Side-chain swaps in a minibinder against a Rhodococcus fascians DUF6188 family protein

The target sequence is: MTGPLRALISRSVTAVDVGCTLVLRTSGGYEILVESTLSASGSETDELEGSRYEHASNPLNFVGRVIEQARVSDDGALRLMFNDGTTLVAPADPDYEAWTISGPGGAMVVSMPGGGLAIWD

The starting binder sequence is: MIDLDKHFEIFKKKFPGIKVEKDIFDFVAKIFMATADPDAEDHGAEFRYNAKQLSKKNPEIAEKFDLYMALSNKQRHAIIDIMKNNILPELLQ

The predicted pose of the binder on its target:
Amino acid sequence: MTGPLRALISRSVTAVDVGCTLVLRTSGGYEILVESTLSASGSETDELEGSRYEHASNPLNFVGRVIEQARVSDDGALRLMFNDGTTLVAPADPDYEAWTISGPGGAMVVSMPGGGLAIWD
Amino acid sequence: MIDLDKHFEIFKKKFPGIKVEKDIFDFVAKIFMATADPDAEDHGAEFRYNAKQLSKKNPEIAEKFDLYMALSNKQRHAIIDIMKNNILPELLQ
């Protein structure tokens, strides 16, 4: 588990922005940006993939939740579990950056195309 | 000296369905030219890191970086494609 992921644990979500991407801002000055994957086909829920939630709630319900777990699975998916038991999953994208964590002190993790991570800690 | 008008014309020709304002294209090019590592594994990720660090020091950069991050994945990747495949090789000559 990288330092930026560990630093997210116990942070509360203080703001949510929804546009082409989902942005969660947390206590301690972290941002979690979840991007939609590009769908050339239009057959997937591309806007929903960038903000897709494992059927727990809409994006505006995140404010006030506390991150209890933050993990990256072997396939490169970012998985956040919150104190209310809900989970946000941001899968890796084969063609685009899929998610970004940024924080103070130059901390950043970017999900690269294919699921690898670019890490500045 | 790199000619950003020329490269924007190349961008429009290569990606005719991708609309990006010239001042955003120029912003990315200027930061990319100042910061890019030729050996970066993912120049898009590297640009985000470098632009984010600069934005903490400069509100005008922060504003332009926010506009860049509000673009679609297609728009951002098309911009970075020109940066890494056209501008960077010219810088290294």

The site spans target strands bearing Met108, Val110 and Trp120, and nearby loops bearing Tyr96 and the acidic Glu35, Asp93 and Glu97. The binder meets it mainly with helices 3 and 5 and the loop before helix 3. All structures and outcomes here are model predictions, not experimental results.

Each candidate is compared with the parent sequence, the best design so far. Swapped residues always belong to the binder, and the residues they touch belong to the target.

Problem. Gly44 in helix 3 grazes target Glu97, while His77 in helix 5 rests on Tyr96 and hydrogen-bonds to Glu97. Is p.Gly44His/p.His77Leu predicted to be deleterious to binding?

Solution. Yes, severely. No reliable complex emerges. Crowding at 44 or loss of the histidine ring at 77 could be responsible.

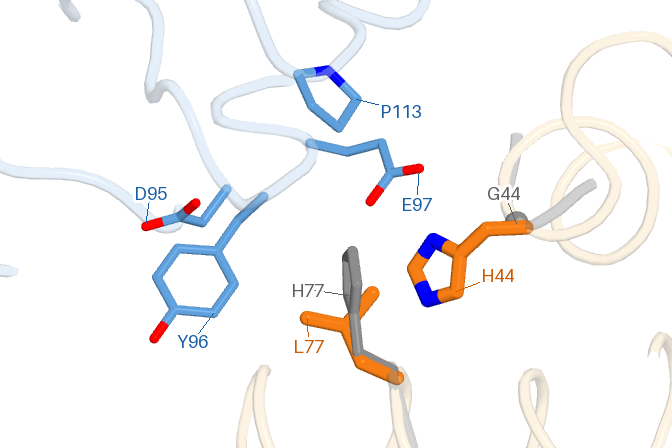
p.Gly44His/p.His77Leu near target Asp95, Tyr96, Glu97 and Pro113, with old side chains gray, new ones orange and target residues blue. Throughout, dashed lines are the polar contacts of just the one model drawn; the discussion ignores those that don't recur across predictions.

Problem. Lys74 in helix 5 only brushes target Tyr96. What happens to predicted binding in the p.Lys74Glu variant?

Solution. It likely goes up, and this candidate becomes the parent sequence. Glu74 settles against Tyr96, which may explain the gain. Binder Met69 adds a backbone hydrogen bond with target Thr21, while binder Arg48 loses its hydrogen bond to Thr100.

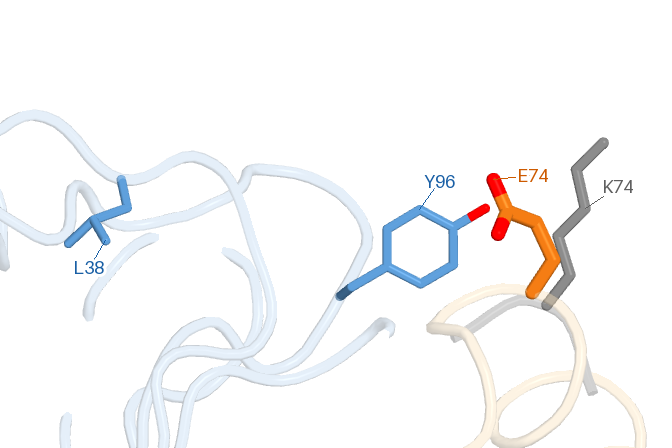
p.Lys74Glu near target Leu38 and Tyr96.

Problem. In the new parent sequence, His77 lies against target Tyr96. Is the target expected to be bound less tightly after p.His77Asp?

Solution. Yes, much less tightly, and the binder's placement becomes uncertain. Aspartate has no ring to lay on Tyr96, and its charge is probably unwelcome by this acidic loop.

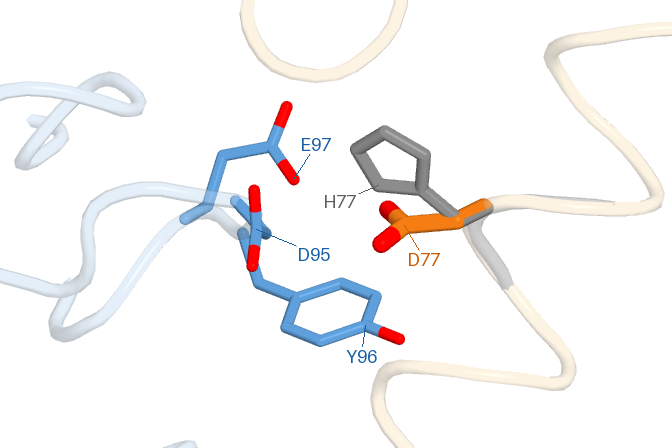
p.His77Asp overlaid on the parent's pose, near target Asp95, Tyr96 and Glu97.

Problem. Asn73 in helix 5 touches target Tyr96 and hydrogen-bonds to the backbone of Glu35. Is p.Asn73Arg deleterious to modelled binding?

Solution. No, it is about neutral, and the parent sequence stays. Arg73 lies against Glu35 and Tyr96, forms a salt bridge with Asp93 and hydrogen-bonds to the Glu97 backbone. Binder Arg48 regains Thr100 but loses its salt bridge to Glu97, and binder Met69 loses its bond with Thr21. Gains and losses may cancel.

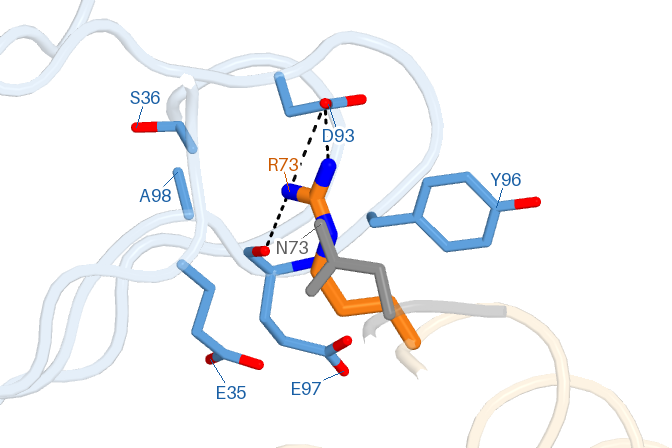
p.Asn73Arg near target Glu35, Asp93, Tyr96 and Glu97.

Problem. In helix 3, Ala45 nestles against target Val110 and Trp120, and Arg48 forms salt bridges with Glu35 and Glu97. What happens to predicted binding with p.Ala45Glu/p.Arg48Lys?

Solution. It likely falls sharply, with no dependable pose. Glutamate brings bulk and charge to a hydrophobic patch, and lysine has less reach than arginine. Either could matter.

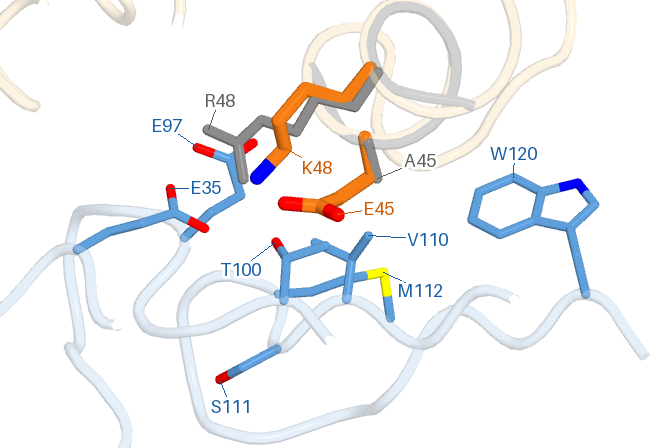
p.Ala45Glu/p.Arg48Lys overlaid on the parent's pose, near target Glu35, Glu97, Val110 and Trp120.

Problem. Ala45 offers only a methyl group to target Val110 and Trp120. Is the target expected to be bound less tightly after p.Ala45Met?

Solution. Yes, far less tightly, and the model cannot settle on a complex. Methionine is hydrophobic too, so the likely obstacle is size: the helix may sit too close to the strands for a longer side chain.

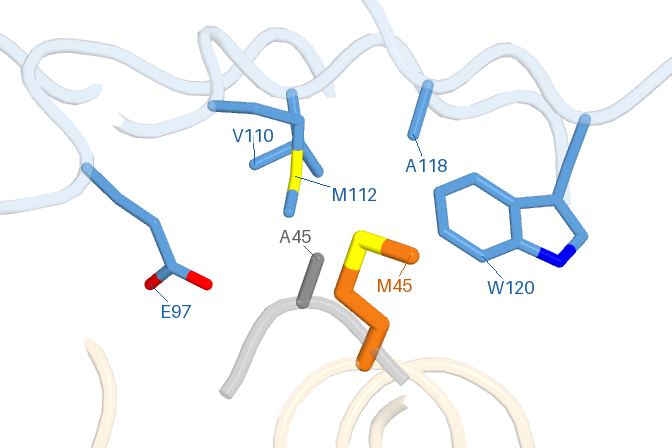
p.Ala45Met near target Val110, Met112, Ala118 and Trp120.

Problem. Loop residue Asp42 touches target Met112 and lies near the similarly charged Glu97, while Ala45 meets Val110 and Trp120. Is p.Asp42Gln/p.Ala45Asn predicted to be deleterious?

Solution. Yes, strongly. Asn45 still reaches Val110 and Trp120, but Gln42 makes no lasting contact and binder Glu41 leaves Met112. Any relief of charge repulsion seems outweighed by poorer packing, from either swap or both.

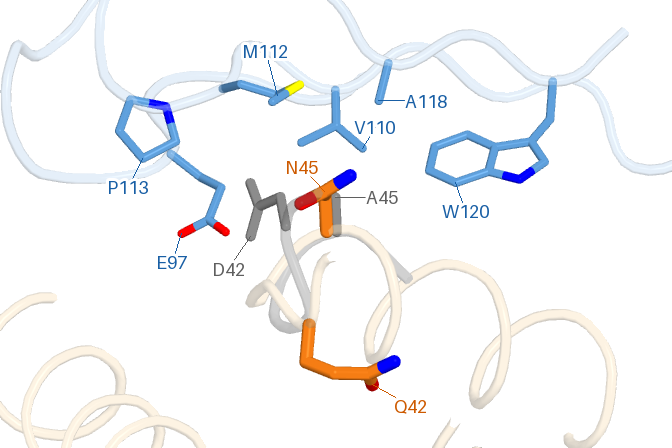
p.Asp42Gln/p.Ala45Asn near target Glu97, Val110, Met112 and Trp120.

Problem. Glu41 and Asp42 both lean on target Met112. What happens to computed binding in the p.Glu41Lys/p.Asp42Thr variant?

Solution. It likely drops steeply. Thr42 keeps Met112 and binder Arg48 regains Thr100, but Lys41 finds no stable partner. These modest changes do not fully explain so large a loss.

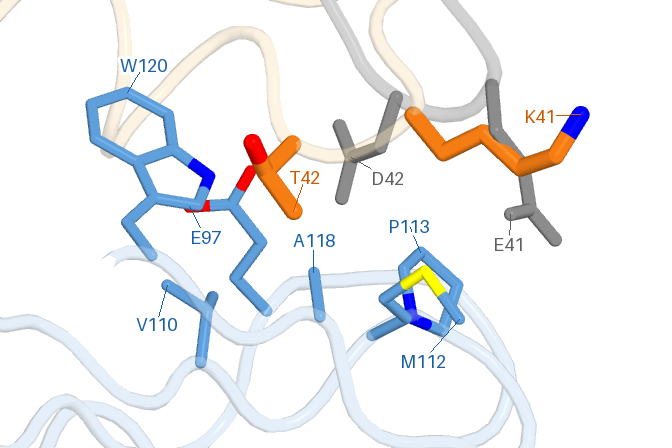
p.Glu41Lys/p.Asp42Thr near target Glu97, Met112 and Pro113.

Problem. The ring of His77 rests on target Tyr96. Is the target expected to be bound less tightly after p.His77Phe?

Solution. Yes, much less tightly, with no trustworthy pose. An aromatic ring is apparently not enough, and histidine's compact shape and polar nitrogens may both matter.

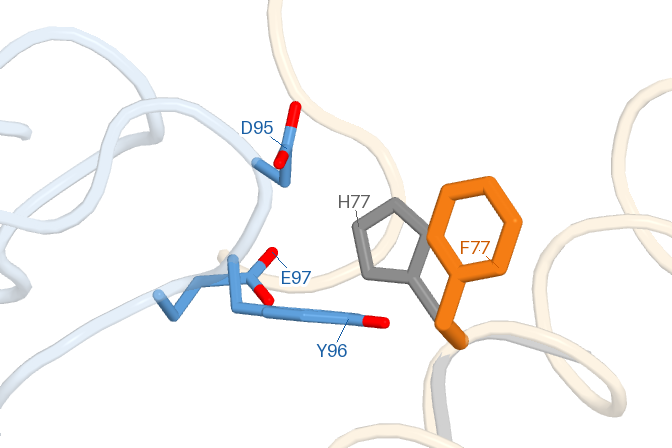
p.His77Phe overlaid on the parent's pose, near target Asp95, Tyr96 and Glu97.

Problem. Arg76 in helix 5 forms a salt bridge with target Glu35. Is p.Arg76Gln deleterious to predicted binding?

Solution. Yes, severely, and the docking becomes unreliable. Shorter, neutral glutamine cannot make that salt bridge, which probably helps anchor the helix.

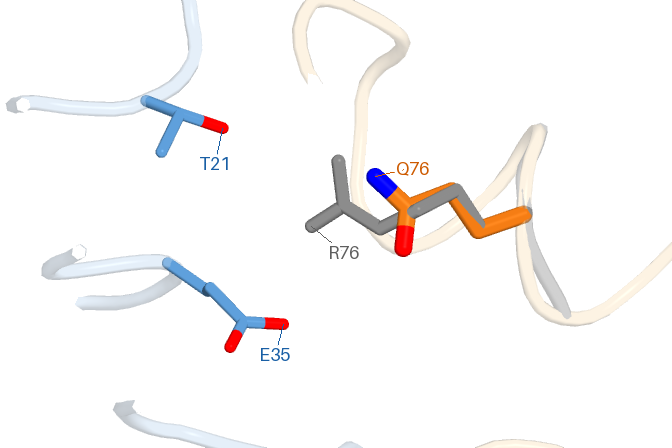
p.Arg76Gln overlaid on the parent's pose, near target Thr21 and Glu35.

Problem. Arg48 pairs with target Glu35 and Glu97, and its helix 3 neighbour Tyr49 covers Met108 and Trp120. What happens to predicted binding with p.Arg48Glu/p.Tyr49Lys?

Solution. It likely goes far down, leaving no credible complex. A charge reversal and the loss of aromatic packing come together here, so their shares cannot be separated.

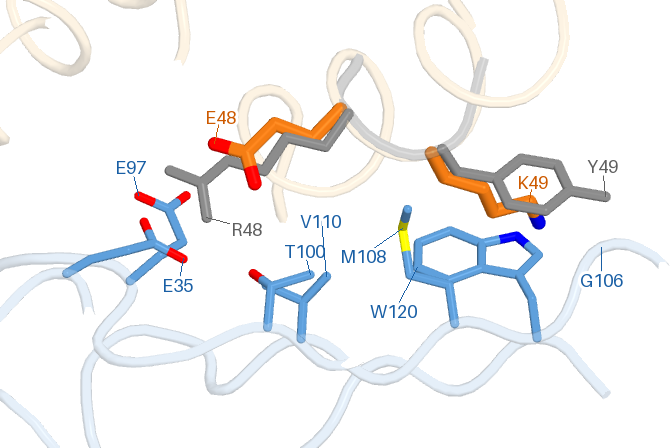
p.Arg48Glu/p.Tyr49Lys overlaid on the parent's pose, near target Glu35, Glu97, Met108 and Trp120.

Problem. Arg48 bridges target Glu35 and Glu97. Is the target expected to be bound less tightly after p.Arg48Glu alone?

Solution. Yes, far less tightly, again without a settled pose. The reversal is damaging even with binder Tyr49 intact, presumably because repulsion replaces attraction.

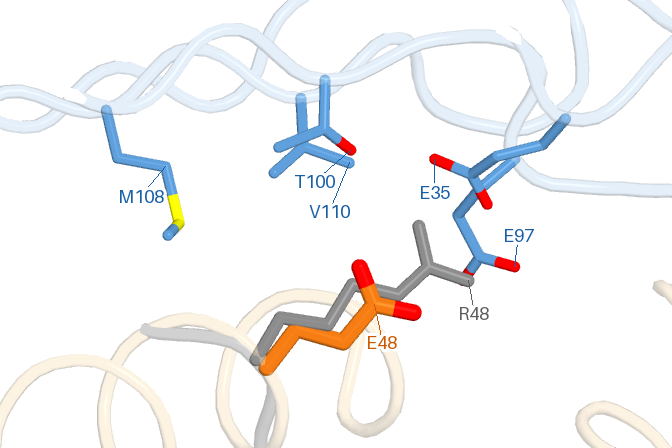
p.Arg48Glu overlaid on the parent's pose, near target Glu35, Glu97 and Thr100.

Problem. Tyr49 lies on target Met108 and Trp120, and Arg76 pairs with Glu35. Is p.Tyr49Met/p.Arg76Lys predicted to be deleterious?

Solution. Yes, strongly, and no convincing arrangement is found. Hydrophobic character and positive charge are retained, so the shape of the tyrosine ring, the arginine head or both may be needed.

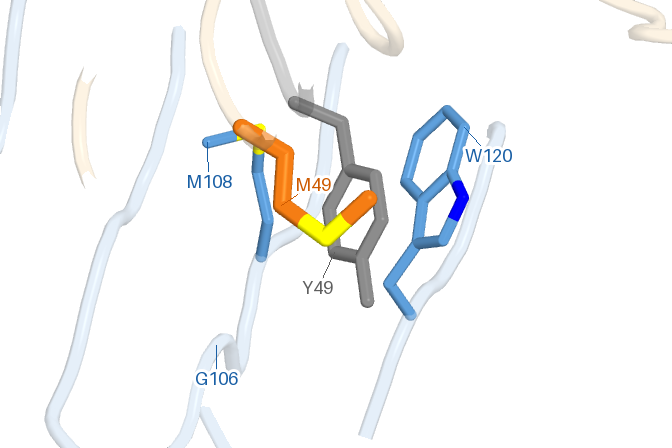
The p.Tyr49Met swap near target Gly106, Met108 and Trp120.

Problem. Arg48 engages target Glu35 and Glu97, and His77 touches Tyr96. What happens to modelled binding with p.Arg48His/p.His77Trp?

Solution. It likely declines sharply, and the binder has no well-defined position. Histidine at 48 is short and mostly uncharged, while tryptophan at 77 may be too bulky. Neither effect is isolated.

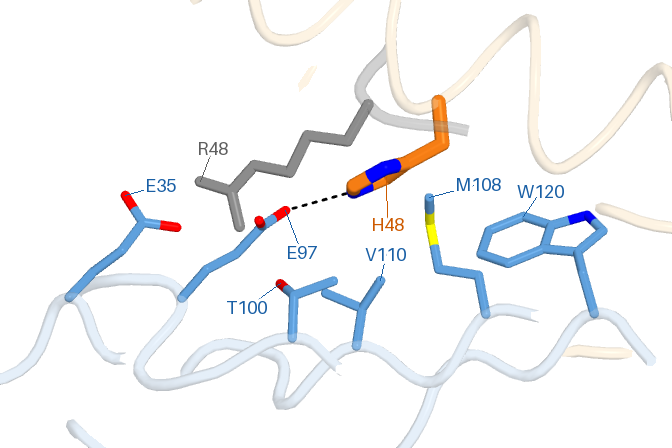
The p.Arg48His swap near target Glu35, Glu97 and Thr100.

Problem. Asn73 contacts target Tyr96 and the Glu35 backbone. Is the target expected to be bound less tightly after p.Asn73Phe?

Solution. Yes, much less tightly. Phe73 presses against Glu35 and Tyr96 but cannot hydrogen-bond through its side chain. Binder Arg48 regains Thr100, and binder Met69 loses Thr21. Since the large arginine is tolerated here, missing polarity is a likelier cause than size.

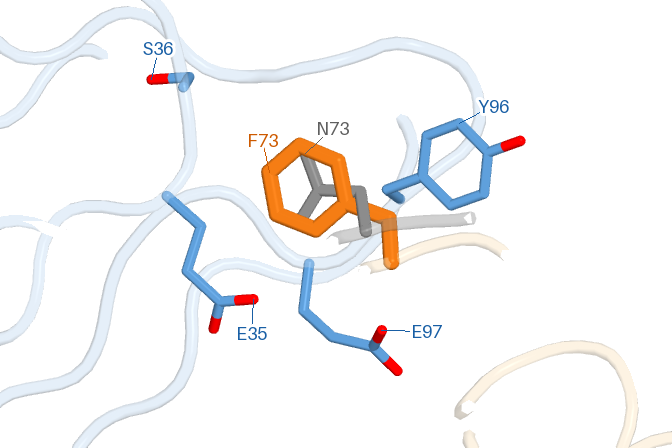
p.Asn73Phe near target Glu35, Ser36, Tyr96 and Glu97.

Problem. Gly44 skims target Glu97, and Asn73 meets Glu35 and Tyr96. Is p.Gly44Ala/p.Asn73Arg deleterious to predicted binding?

Solution. No, it is advantageous, and this candidate becomes the parent sequence. Arg73 again lies against Glu35 and Tyr96 and bonds to Asp93 and the Glu97 backbone. Binder Arg48 trades Glu97 for Thr100, and binder Met69 loses Thr21.

Because p.Asn73Arg alone is neutral, Ala44 appears to make the difference, at least alongside Arg73. It still only skims Glu97, so contacts do not explain the gain. Alanine may instead steady helix 3, as it favors helices more than glycine does.

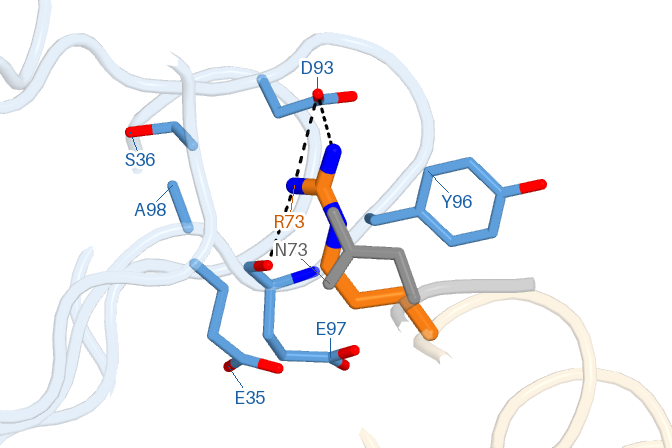
The p.Asn73Arg swap near target Glu35, Asp93, Tyr96 and Glu97.

Problem. Glu63 in helix 4 has no persistent contact with the target. What happens to predicted binding in the p.Glu63Lys variant?

Solution. It likely stays put, and the parent sequence is kept. Lys63 is also clear of the target, which probably makes its charge unimportant.

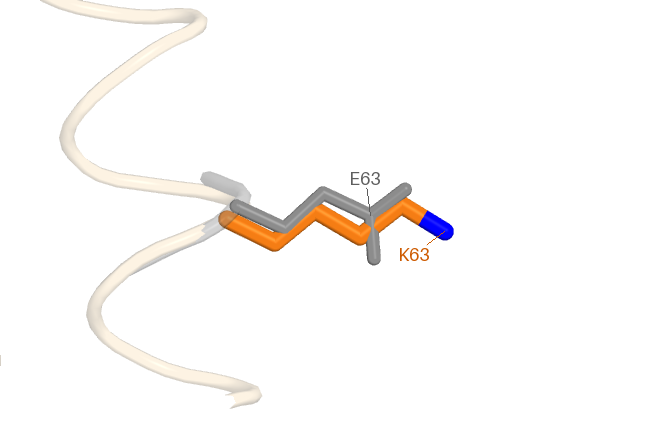
p.Glu63Lys, with no target residue close enough to be drawn.

Problem. Ala45 still sits against target Val110 and Trp120. Is the target expected to be bound less tightly after p.Ala45Asn alone?

Solution. Yes, far less tightly. Asn45 keeps Trp120 but exchanges Val110 for Met112 and Ala118, and binder Glu41 and Asp42 both leave Met112. Binder Tyr49 gains a hydrogen bond to the Gly106 backbone, yet the larger, polar residue seems to disturb the close fit.

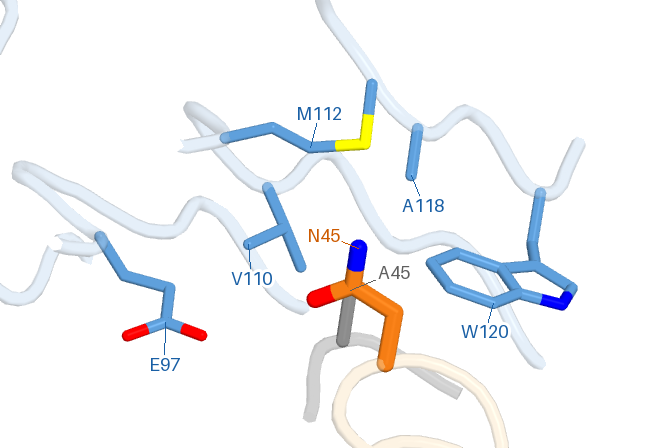
p.Ala45Asn near target Val110, Met112, Ala118 and Trp120.

Problem. Asp42 touches target Met112 near Glu97, and Arg48 now bonds to Glu35 and Thr100. Is p.Asp42Lys/p.Arg48Asn predicted to be deleterious?

Solution. Yes, severely. Lys42 keeps Met112, which binder Ala45 gains and binder Glu41 loses. Asn48 merely grazes Met108. Losing the bonds to Glu35 and Thr100 is a plausible cause, though the swap at 42 may contribute.

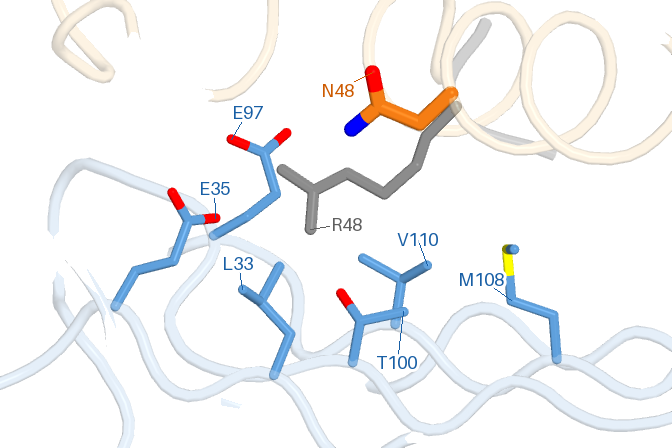
The p.Arg48Asn swap near target Glu35, Thr100 and Met108.

The best design overall carries p.Gly44Ala/p.Asn73Arg/p.Lys74Glu. It is predicted to bind better than the starting design, with a confidently modelled interface.

Its sequence is: MIDLDKHFEIFKKKFPGIKVEKDIFDFVAKIFMATADPDAEDHAAEFRYNAKQLSKKNPEIAEKFDLYMALSREQRHAIIDIMKNNILPELLQ

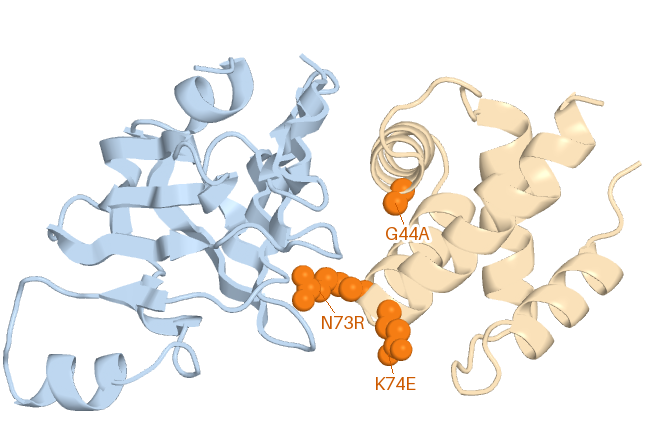
The whole final complex, with the target pale blue, the binder pale orange and side chains that differ from the start as orange spheres.

For this target, the predictions favor arginines at binder positions 48 and 76, paired with target Glu35. They favor a small alanine at 45 against target Val110 and Trp120, and histidine at 77 against target Tyr96. Position 73 suits a hydrogen-bonding side chain, with arginine reaching target Asp93. Glutamate at 74 helps, as does alanine at 44 in the company of Arg73.

Binder Tyr49 on target Met108 and Trp120, and binder Glu41 and Asp42 on target Met112, look worth keeping, although they are changed only in pairs. Binder Lys52 and Lys56, which bond to target Glu31 and the Gly103 backbone, remain untested. The predictions argue against anything larger than alanine at 45, an acid at 48, phenylalanine at 73, loss of charge at 76, and an acidic or purely hydrophobic replacement at 77.